An antibody Fv against a tetratricopeptide repeat protein

The starting design is an antibody Fv that sits against the helices of a tetratricopeptide repeat protein from Erysipelotrichaceae. None of these binders has been made or tested, so every structure and binding effect is a prediction.

Target: MNFDQQIYKAMILMDKGRENDAITCLKNCIEQAGENMLACARAHGILGEVYCELEDYASAKEHFEYLVEHQNTLETLYDDALSEEIENAKKNLQNMNS

Starting design: VH: QVQLVQSGAEVKKPGSSVKVSCKASGGTFSNKAISWVRQAPGQGLEWMGGIFPIFGVINYAQKFQGRVTITADESTSTAYMELSSLRSEDTAVYYCARGMSRTLYSDLLYWGRGTLVTVSS VL: DIQMTQSPSTLSASVGDRVTITCRASEGNRFGVAWYQQKPGKAPKLLIYKATILQSGVPSRFSGSRSGTEFTLTISSLQPDDFATYYCQQHTTTSSTFGGGTKVEIK

Computed backbone of the complex, before any changes:
């Protein structure tokens, strides 16, 4: 399974205004990723942003929390590949708590 | 902290080509689109095209189709824009720019300082 | 291609004025608009994205709004630092387009 292609498909669906289809695609990516935490984290990051655009902040919070809760593991496995995603998740979570 | 470092200014003759580089430092290059935007003296901003390196996706503005080639080298975190068949109206500052993690070619948060390309006989 | 019609092209204003800049997108605009500030000799700076969201570090006197395909950048009380050129930007899946720009000059 090529998770990069699935994530790109979801981004295209979002650009076409098909947010529910993009959400389904990203959730399937997470379920199929297994121990591929890079794919999971990328999908969670995008899901958080999509749910914010839909004003579903409870769902958005859940996805951003994945990135923050696993930050140390993600940095150990992938160095700085997800650093911007993690920082964005922290900023969004901080904004939701204010 | 993301920085985009561009190659230096160039002076070119009509009919030649120019290749401008854009090296990303800090953060990641791989899953972010890199856009190329130019600005002729006294004129507005023009999007030329962009690349998504990890996905192997490249798009060009219709105006530049056939003259522009955008590539990337993930191992060096460097994007390239090559413009061929140069004319005097191609005299401009050429910027590379990068958006946020989920954006395609908008919400350009990080910009290089620009590369001046002067086309004159 | 998407057309972005930005108006006015030039605007003269005084410190303290309320300034409004408008972009109209041609069709199919569901992606929102980004707004940029540019000063001479400098790269553009992102102010607003998704039509209404203020970028971190941007003063709260800047705001964005949307009505259909019409997008507005407002500076509630113009400051000396705000004399600059402003651009809107829209994109599709495969392309991007900037508005023609609005130069905000001292009256």
């Amino acid at each position: 399974m090529n998770f990069d292609q699935q994530i790109y498909k979801a981004m295209i669906l979002m650009d076409k205004g098909r947010e529910n289809d993009a959400i389904t695609c990203l959730k399937n990516c997470i379920e199929q990723a297994g121990e591929n935490m890079l794919a999971c984290a990328r999908a969670h990051g995008i899901l958080g942003e999509v749910y914010c655009e839909l004003e579903d902040y409870a769902s958005a919070k859940e996805h951003f929390e994945y990135l923050v809760e696993h930050q140390n593991t993600l940095e150990t496995l992938y160095d700085d590949a997800l650093s911007e995603e993690i920082e964005n998740a922290k900023k969004n979570l901080q904004n939701m708590n204010s | 902290q993301v920085q985009l470092v561009q190659s230096g200014a160039e002076v070119k003759k009509p009919g030649s080509s120019v290749k401008v580089s854009c090296k990303a430092s800090g953060g990641t290059f791989s899953n972010k689109a890199i856009s190329w935007v130019r600005q002729a003296p006294g004129q507005g901003l023009e999007w030329m095209g962009g690349i998504f390196p990890i996905f192997g996706v490249i798009n060009y503005a219709q105006k530049f189709q056939g003259r522009v080639t955008i590539t990337a080298d993930e191992s060096t975190s460097t994007a390239y824009m090559e413009l061929s068949s140069l004319r005097s109206e191609d005299t401009a500052v050429y910027y590379c720019a990068r958006g946020m993690s989920r954006t395609l070619y908008s919400d350009l948060l990080y910009w290089g300082r620009g590369t001046l390309v002067t086309v004159s006989s | 291609d998407i057309q972005m019609t930005q108006s006015p092209s030039t605007l003269s204003a005084s410190v303290g004025d309320r300034v409004t800049i408008t972009c109209r997108a041609s069709e199919g605009n569901r992606f929102g608009v980004a707004w940029y500030q540019q000063k001479p000799g400098k790269a553009p700076k992102l102010l607003i994205y998704k039509a209404t969201i203020l970028q971190s570090g941007v003063p709260s006197r800047f705001s964005g709004s949307r009505s259909g395909t019409e997008f507005t950048l407002t500076i509630s009380s113009l400051q000396p630092d705000d004399f600059a050129t402003y651009y809107c930007q829209q994109h599709t899946t495969t392309s991007s387009t900037f508005g023609g720009g609005t130069k905000v000059e001292i009256k």

Numbering is sequential along each chain, and binder residues are labelled VH or VL. At the start, VH Phe52, Phe55 and Val57 gather around target Tyr8. Salt bridges join VH Lys32 to target Glu85, VH Arg98 to target Glu84, and VL Lys50 to target Glu53.

Round 1 changes VH Asn31 to Leu, VH Ile54 to Leu, VH Arg102 to Tyr and VL Phe31 to Pro. The arginine pairs with target Glu49 and Glu53, while the others touch target Arg42, Asp4 and Asp15, respectively. Predicted binding is improved, and this becomes the running best. The tyrosine trades those salt bridges for contact with target Met11 and Ile46 and a hydrogen bond to Glu85; the others keep their partners. A ring with a hydroxyl may suit this mixed surface, though no mutation is isolated.

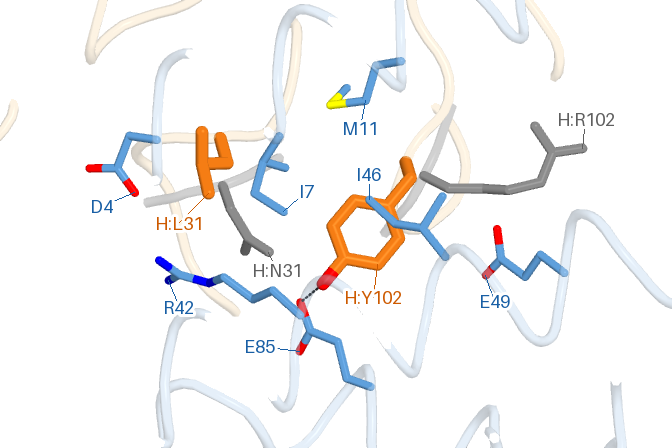
VH Arg102 to Tyr and Asn31 to Leu, with old side chains gray, new ones orange, and target residues including Met11, Arg42 and Glu85 blue. Dashes in these pictures mark polar contacts in a single prediction; the text counts only contacts that most of the models share.

Round 2 tries VH Phe55 to Tyr, VH Tyr102 to Ile and VL Thr93 to Lys. On the target, the phenylalanine meets Asp4, Gln5 and Tyr8, the tyrosine Met11, Ile46 and Glu85, and the threonine Ile12, Asp15 and Lys16. Predicted binding is greatly reduced. The binder shifts, and VH Ile102 retains only target Ile46. Losing hydrogen bonds to target Glu85 and Asp15 may contribute.

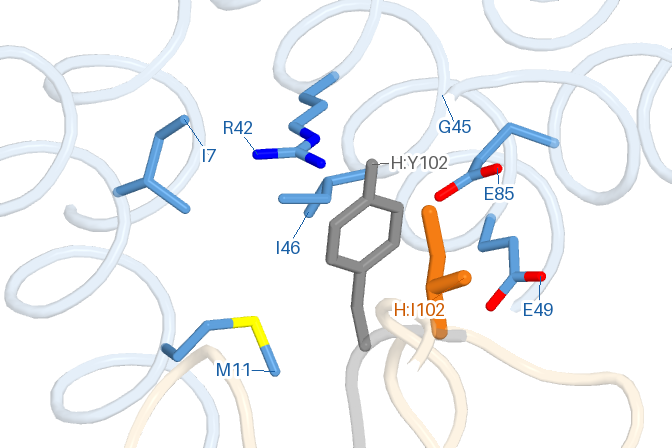
VH Tyr102 to Ile, with target Met11, Ile46 and Glu85.

Round 3 combines VH Lys32 to Tyr, VH Leu54 to Arg and VL Thr93 to Lys, whose target partners include Glu85, Asp4 and Asp15, respectively. The set sharply reduces predicted binding. Both new VH residues only graze their partners, and VL Lys93 touches target Asp15 without the backbone hydrogen bond. That loss and the broken salt bridge to target Glu85 are plausible causes.

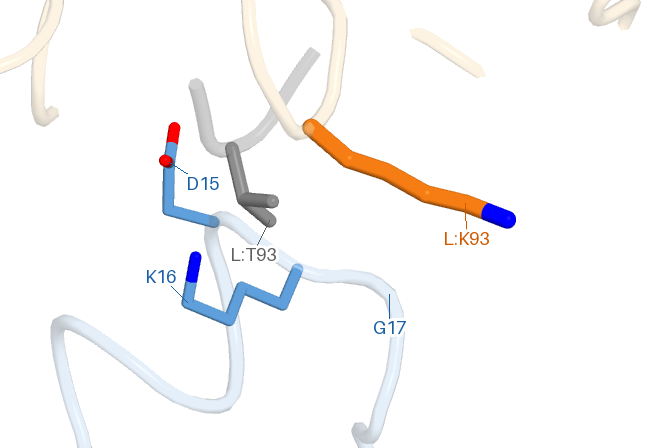
VL Thr93 to Lys near target Asp15 and Lys16, with the old binder overlaid on the new pose.

Round 4 changes only VH Phe52 to Ile, replacing a ring that rests against target Tyr8 and Met11. Predicted binding is reduced. The isoleucine keeps only target Tyr8, the binder moves, and VH Tyr102 loses its hydrogen bond to target Glu85. The ring may help steady this particular pose.

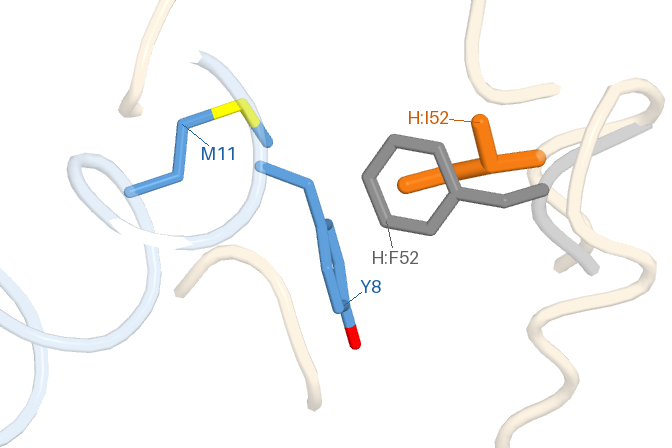
VH Phe52 to Ile, with target Tyr8 and Met11.

Round 5 takes VH Leu104 to Lys, at a position touching target Ile12 and Asp15. The mutation improves predicted binding and joins the running best. The lysine has no lasting partner, but the binder settles differently: VH Tyr102 hydrogen-bonds to target Arg42, VH Thr103 reaches target Met11, and VL Lys50 pairs with target Glu49. Meanwhile VH Phe52 leaves target Met11, and VH Leu31 leaves target Arg42. The benefit appears indirect.

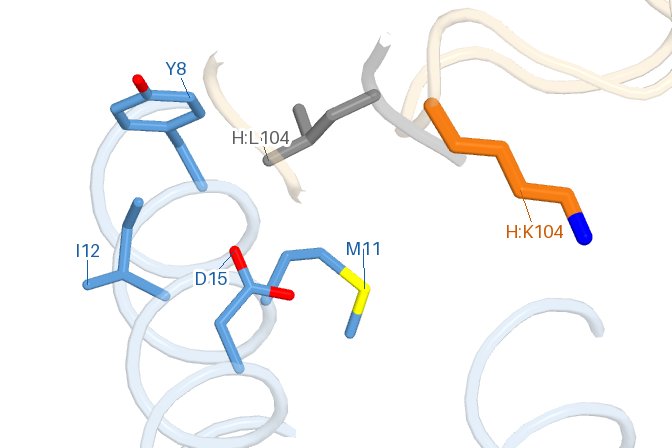
VH Leu104 to Lys, with target Ile12 and Asp15.

Round 6 changes VH Thr103 to Gln, where the threonine lies against target Met11 and Ile46. A large reduction in predicted binding follows. Glutamine keeps only target Met11, and neighbouring VH Tyr102 loses its hydrogen bonds. The longer side chain probably disturbs the loop's fit.

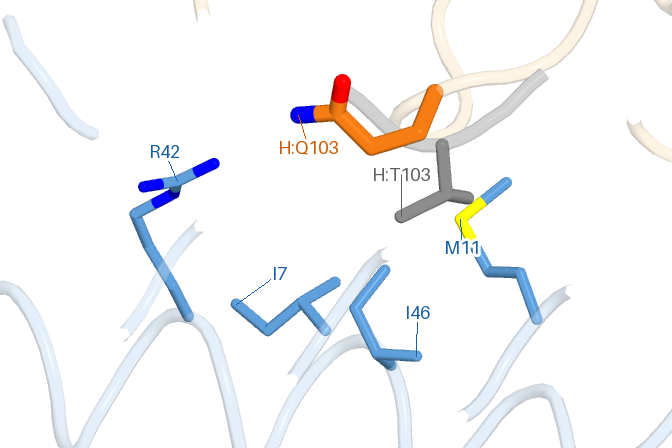
VH Thr103 to Gln, with target Met11, Arg42 and Ile46.

Round 7 brings VH Lys32 to Arg, VH Asp107 to Glu, VL Gly32 to Ser and VL Ile53 to Asn. Only the lysine steadily engages the target, bridging Glu84 and Glu85. Predicted binding is reduced. Arginine preserves those bridges and bonds to the backbone of target Ala81, while VH Tyr102 loses its hydrogen bond to target Arg42. These contacts do not clearly explain the result.

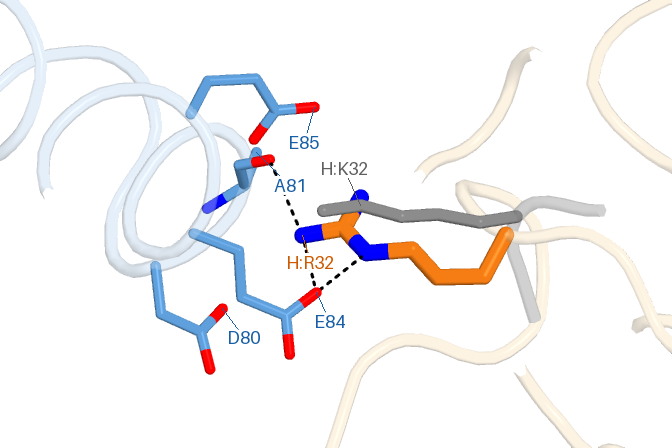
VH Lys32 to Arg, with target Ala81, Glu84 and Glu85.

Round 8 tries VH Tyr110 to Arg, replacing a hydrogen-bond partner of target Glu84. Predicted binding is strongly reduced. The arginine finds no stable partner, VL Lys50 loses its bridge to target Glu49, and VH Tyr102 its bond to target Arg42. Placement seems to matter more here than complementary charge.

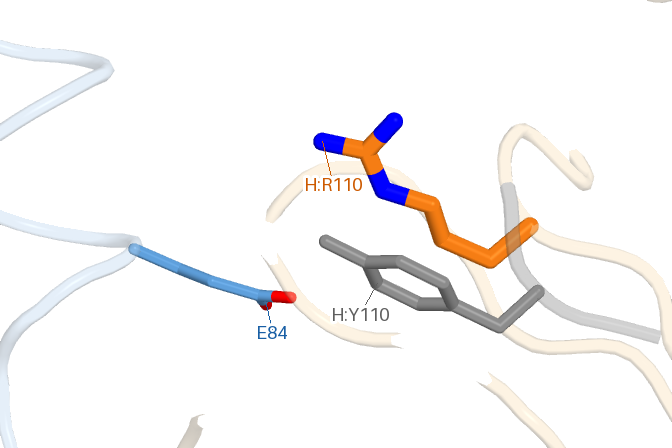
VH Tyr110 to Arg, with target Glu84.

Round 9 joins VH Lys32 to Gly with the reversions VH Leu54 to Ile, VH Tyr102 to Arg and VL Pro31 to Phe. On the target, the lysine holds Glu84 and Glu85, the leucine Asp4, the tyrosine Arg42 and Glu85, and the proline Glu53. Together they reduce predicted binding. In a shifted pose, VH Arg102 pairs with target Glu85, but this may not repay the salt bridges that glycine cannot make.

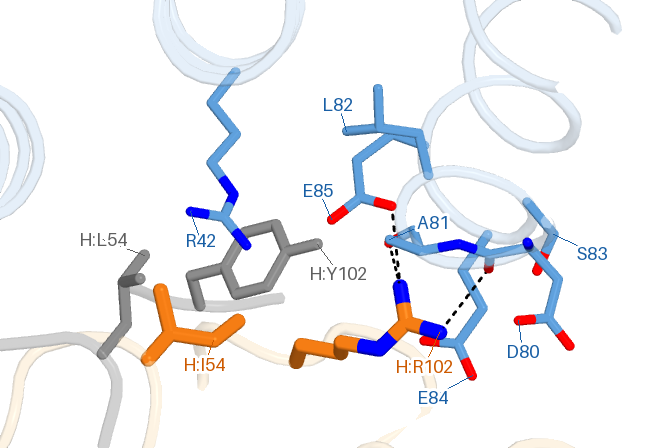
VH Tyr102 to Arg and Leu54 to Ile, with target Arg42, Glu84 and Glu85.

Round 10 changes VL Thr92 to Val, where the threonine just brushes target Asp15. Predicted binding is essentially unchanged, and the running best stays. The similarly sized valine makes fuller contact, but a nonpolar group probably gains little beside a carboxylate.

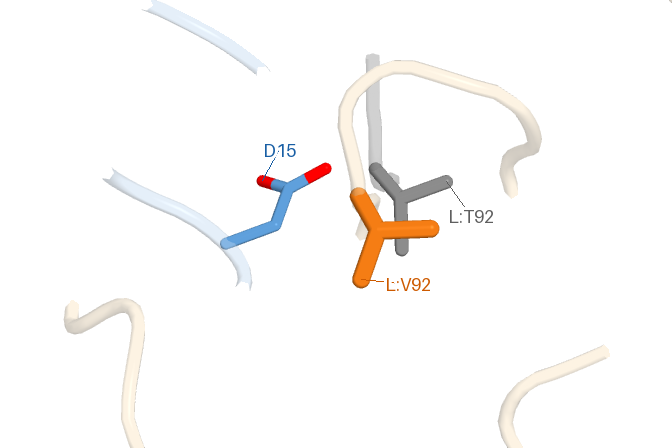
VL Thr92 to Val, with target Asp15.

Round 11 tests VH Phe55 to Leu, VL Ile53 to Asp and VL Thr94 to Glu. The ring covers target Asp4, Ile7 and Tyr8, the isoleucine has no steady partner, and the threonine skims target Tyr8, Ile12 and Asp15. Here predicted binding is reduced. VH Leu55 exchanges target Ile7 for Gln5, and VL Glu94 meets target Ile12. Poorer hydrophobic contact or added negative charge near an acidic target could be responsible.

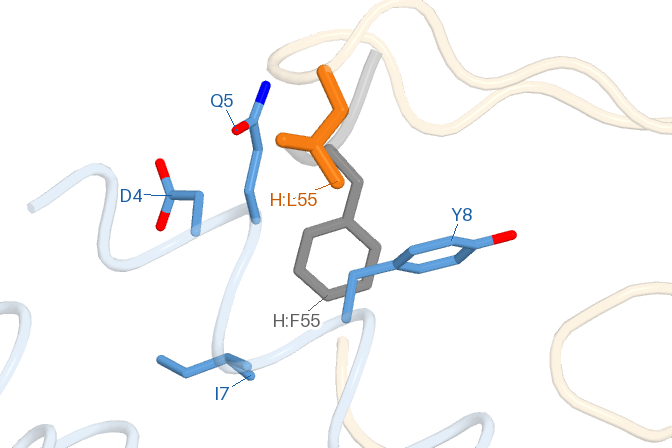
VH Phe55 to Leu, with target Asp4, Gln5, Ile7 and Tyr8.

Round 12 changes VH Leu54 to Phe, VH Arg98 to Ser, VH Tyr110 to Ile and VL Leu54 to Met. The VH leucine touches target Asp4, the arginine and tyrosine hold target Glu84, and the VL leucine lacks a partner. Predicted binding is greatly reduced. The binder moves, VH Phe54 meets target Arg42, and neither VH Ser98 nor Ile110 holds target Glu84. Releasing that glutamate is a likely cost, consistent with round 8.

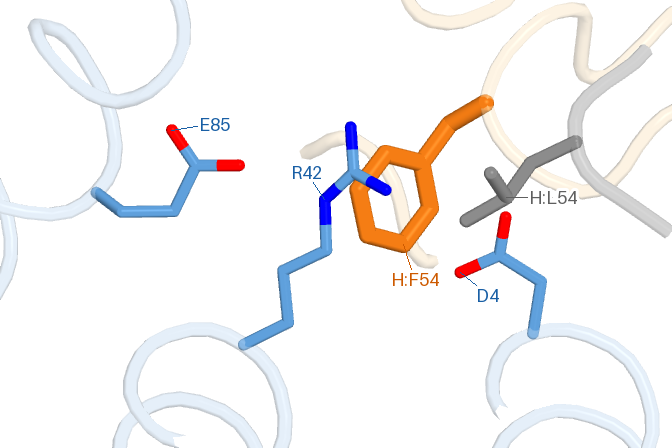
VH Leu54 to Phe, with target Asp4, Arg42 and Glu85.

Round 13 combines VH Gly27 to Ile, VL Arg30 to Ile and VL Leu54 to Tyr. Only the arginine has steady contacts, lying against target Met14 and bridging Asp15 and Glu53. The result is much reduced predicted binding. VL Ile30 keeps none of these, which may outweigh a new bridge from VH Lys104 to target Glu53.

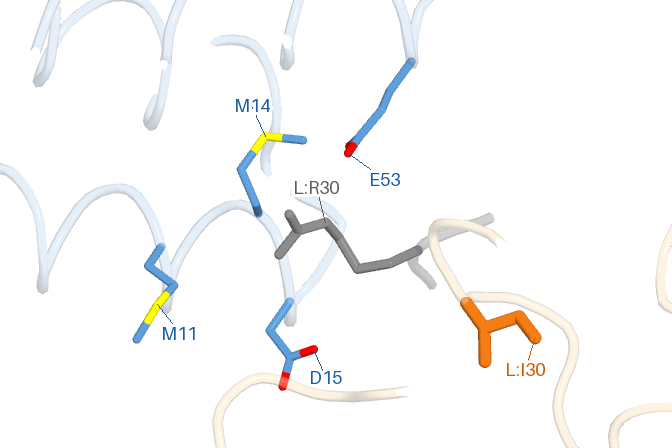
VL Arg30 to Ile, with target Met14, Asp15 and Glu53.

Round 14 changes only VL Arg30 to Met, starting from those same contacts. Predicted binding is sharply reduced. Methionine makes no lasting contact, although VH Lys104 again picks up target Glu53. A long side chain without the positive charge appears insufficient.

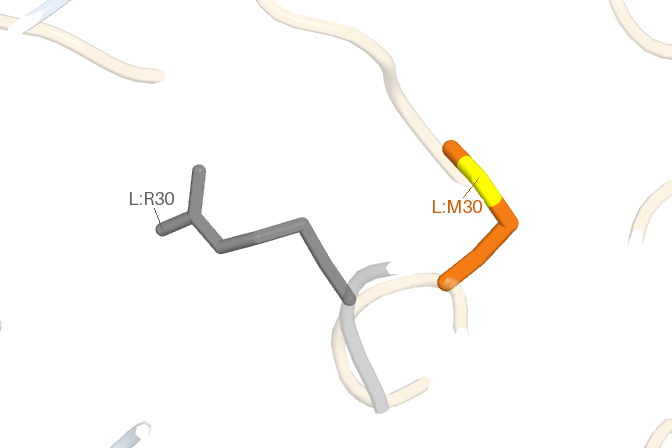
VL Arg30 to Met, with the old binder overlaid on the new pose.

Round 15 tries VH Leu31 to Asn, VH Phe52 to Leu and VL Ser56 to Tyr. The old leucine has no steady partner, the phenylalanine touches target Tyr8, and the serine grazes target Lys91. Predicted binding is improved, and all three are kept. VH Asn31 brushes target Arg42, VH Leu52 retains target Tyr8, and VL Tyr56 has no stable contact, leaving the gain unexplained. Unlike in round 4, the ring has already left target Met11, which may make it easier to replace.

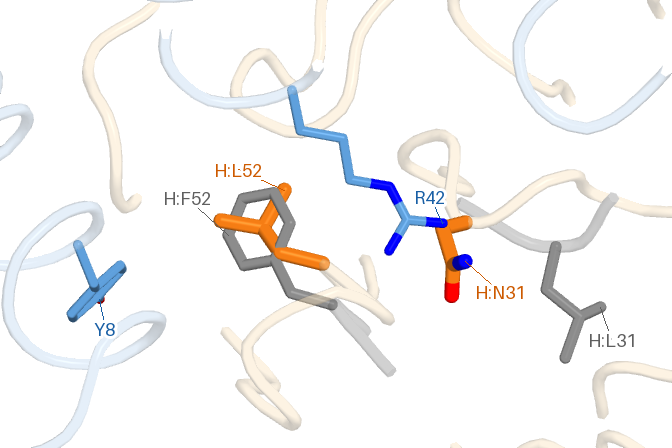
VH Phe52 to Leu and Leu31 to Asn, with target Tyr8 and Arg42.

The round 15 design is the overall best, with predicted binding greatly improved over the start. It carries VH Leu52, Leu54, Tyr102 and Lys104, and VL Pro31 and Tyr56.

Final design: VH: QVQLVQSGAEVKKPGSSVKVSCKASGGTFSNKAISWVRQAPGQGLEWMGGILPLFGVINYAQKFQGRVTITADESTSTAYMELSSLRSEDTAVYYCARGMSYTKYSDLLYWGRGTLVTVSS VL: DIQMTQSPSTLSASVGDRVTITCRASEGNRPGVAWYQQKPGKAPKLLIYKATILQYGVPSRFSGSRSGTEFTLTISSLQPDDFATYYCQQHTTTSSTFGGGTKVEIK

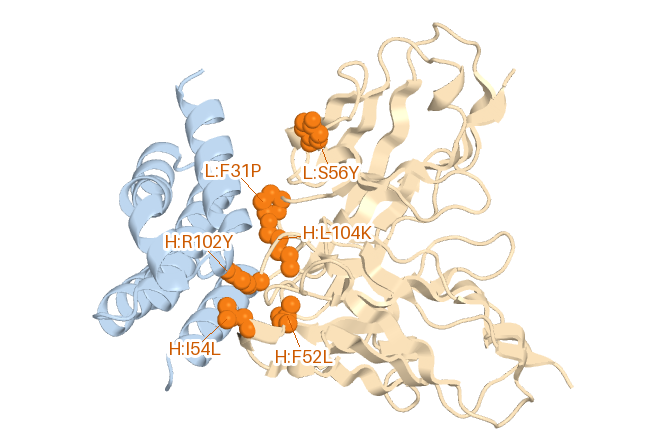
The final complex, with the target pale blue, the binder pale orange, and side chains that differ from the start as orange spheres.

Against this target, the predictions favor well-placed positive charges facing its acidic residues: VH Lys32 at target Glu84 and Glu85, VH Arg98 at target Glu84, VL Lys50 at target Glu49 and, most clearly, VL Arg30 at target Asp15 and Glu53. They favor hydrophobic side chains at VH 52, 55 and 57 around target Tyr8, and compact threonines at VH 103 and VL 93 beside target Met11. Tyrosine suits VH 102, where it touches target Ile46 and hydrogen-bonds to Arg42 and Glu85, and lysine is preferred over leucine at VH 104. The predictions argue against neutralizing VL Arg30, lengthening VH Thr103 to glutamine, or exchanging VH Tyr110 for arginine merely because a target glutamate lies nearby.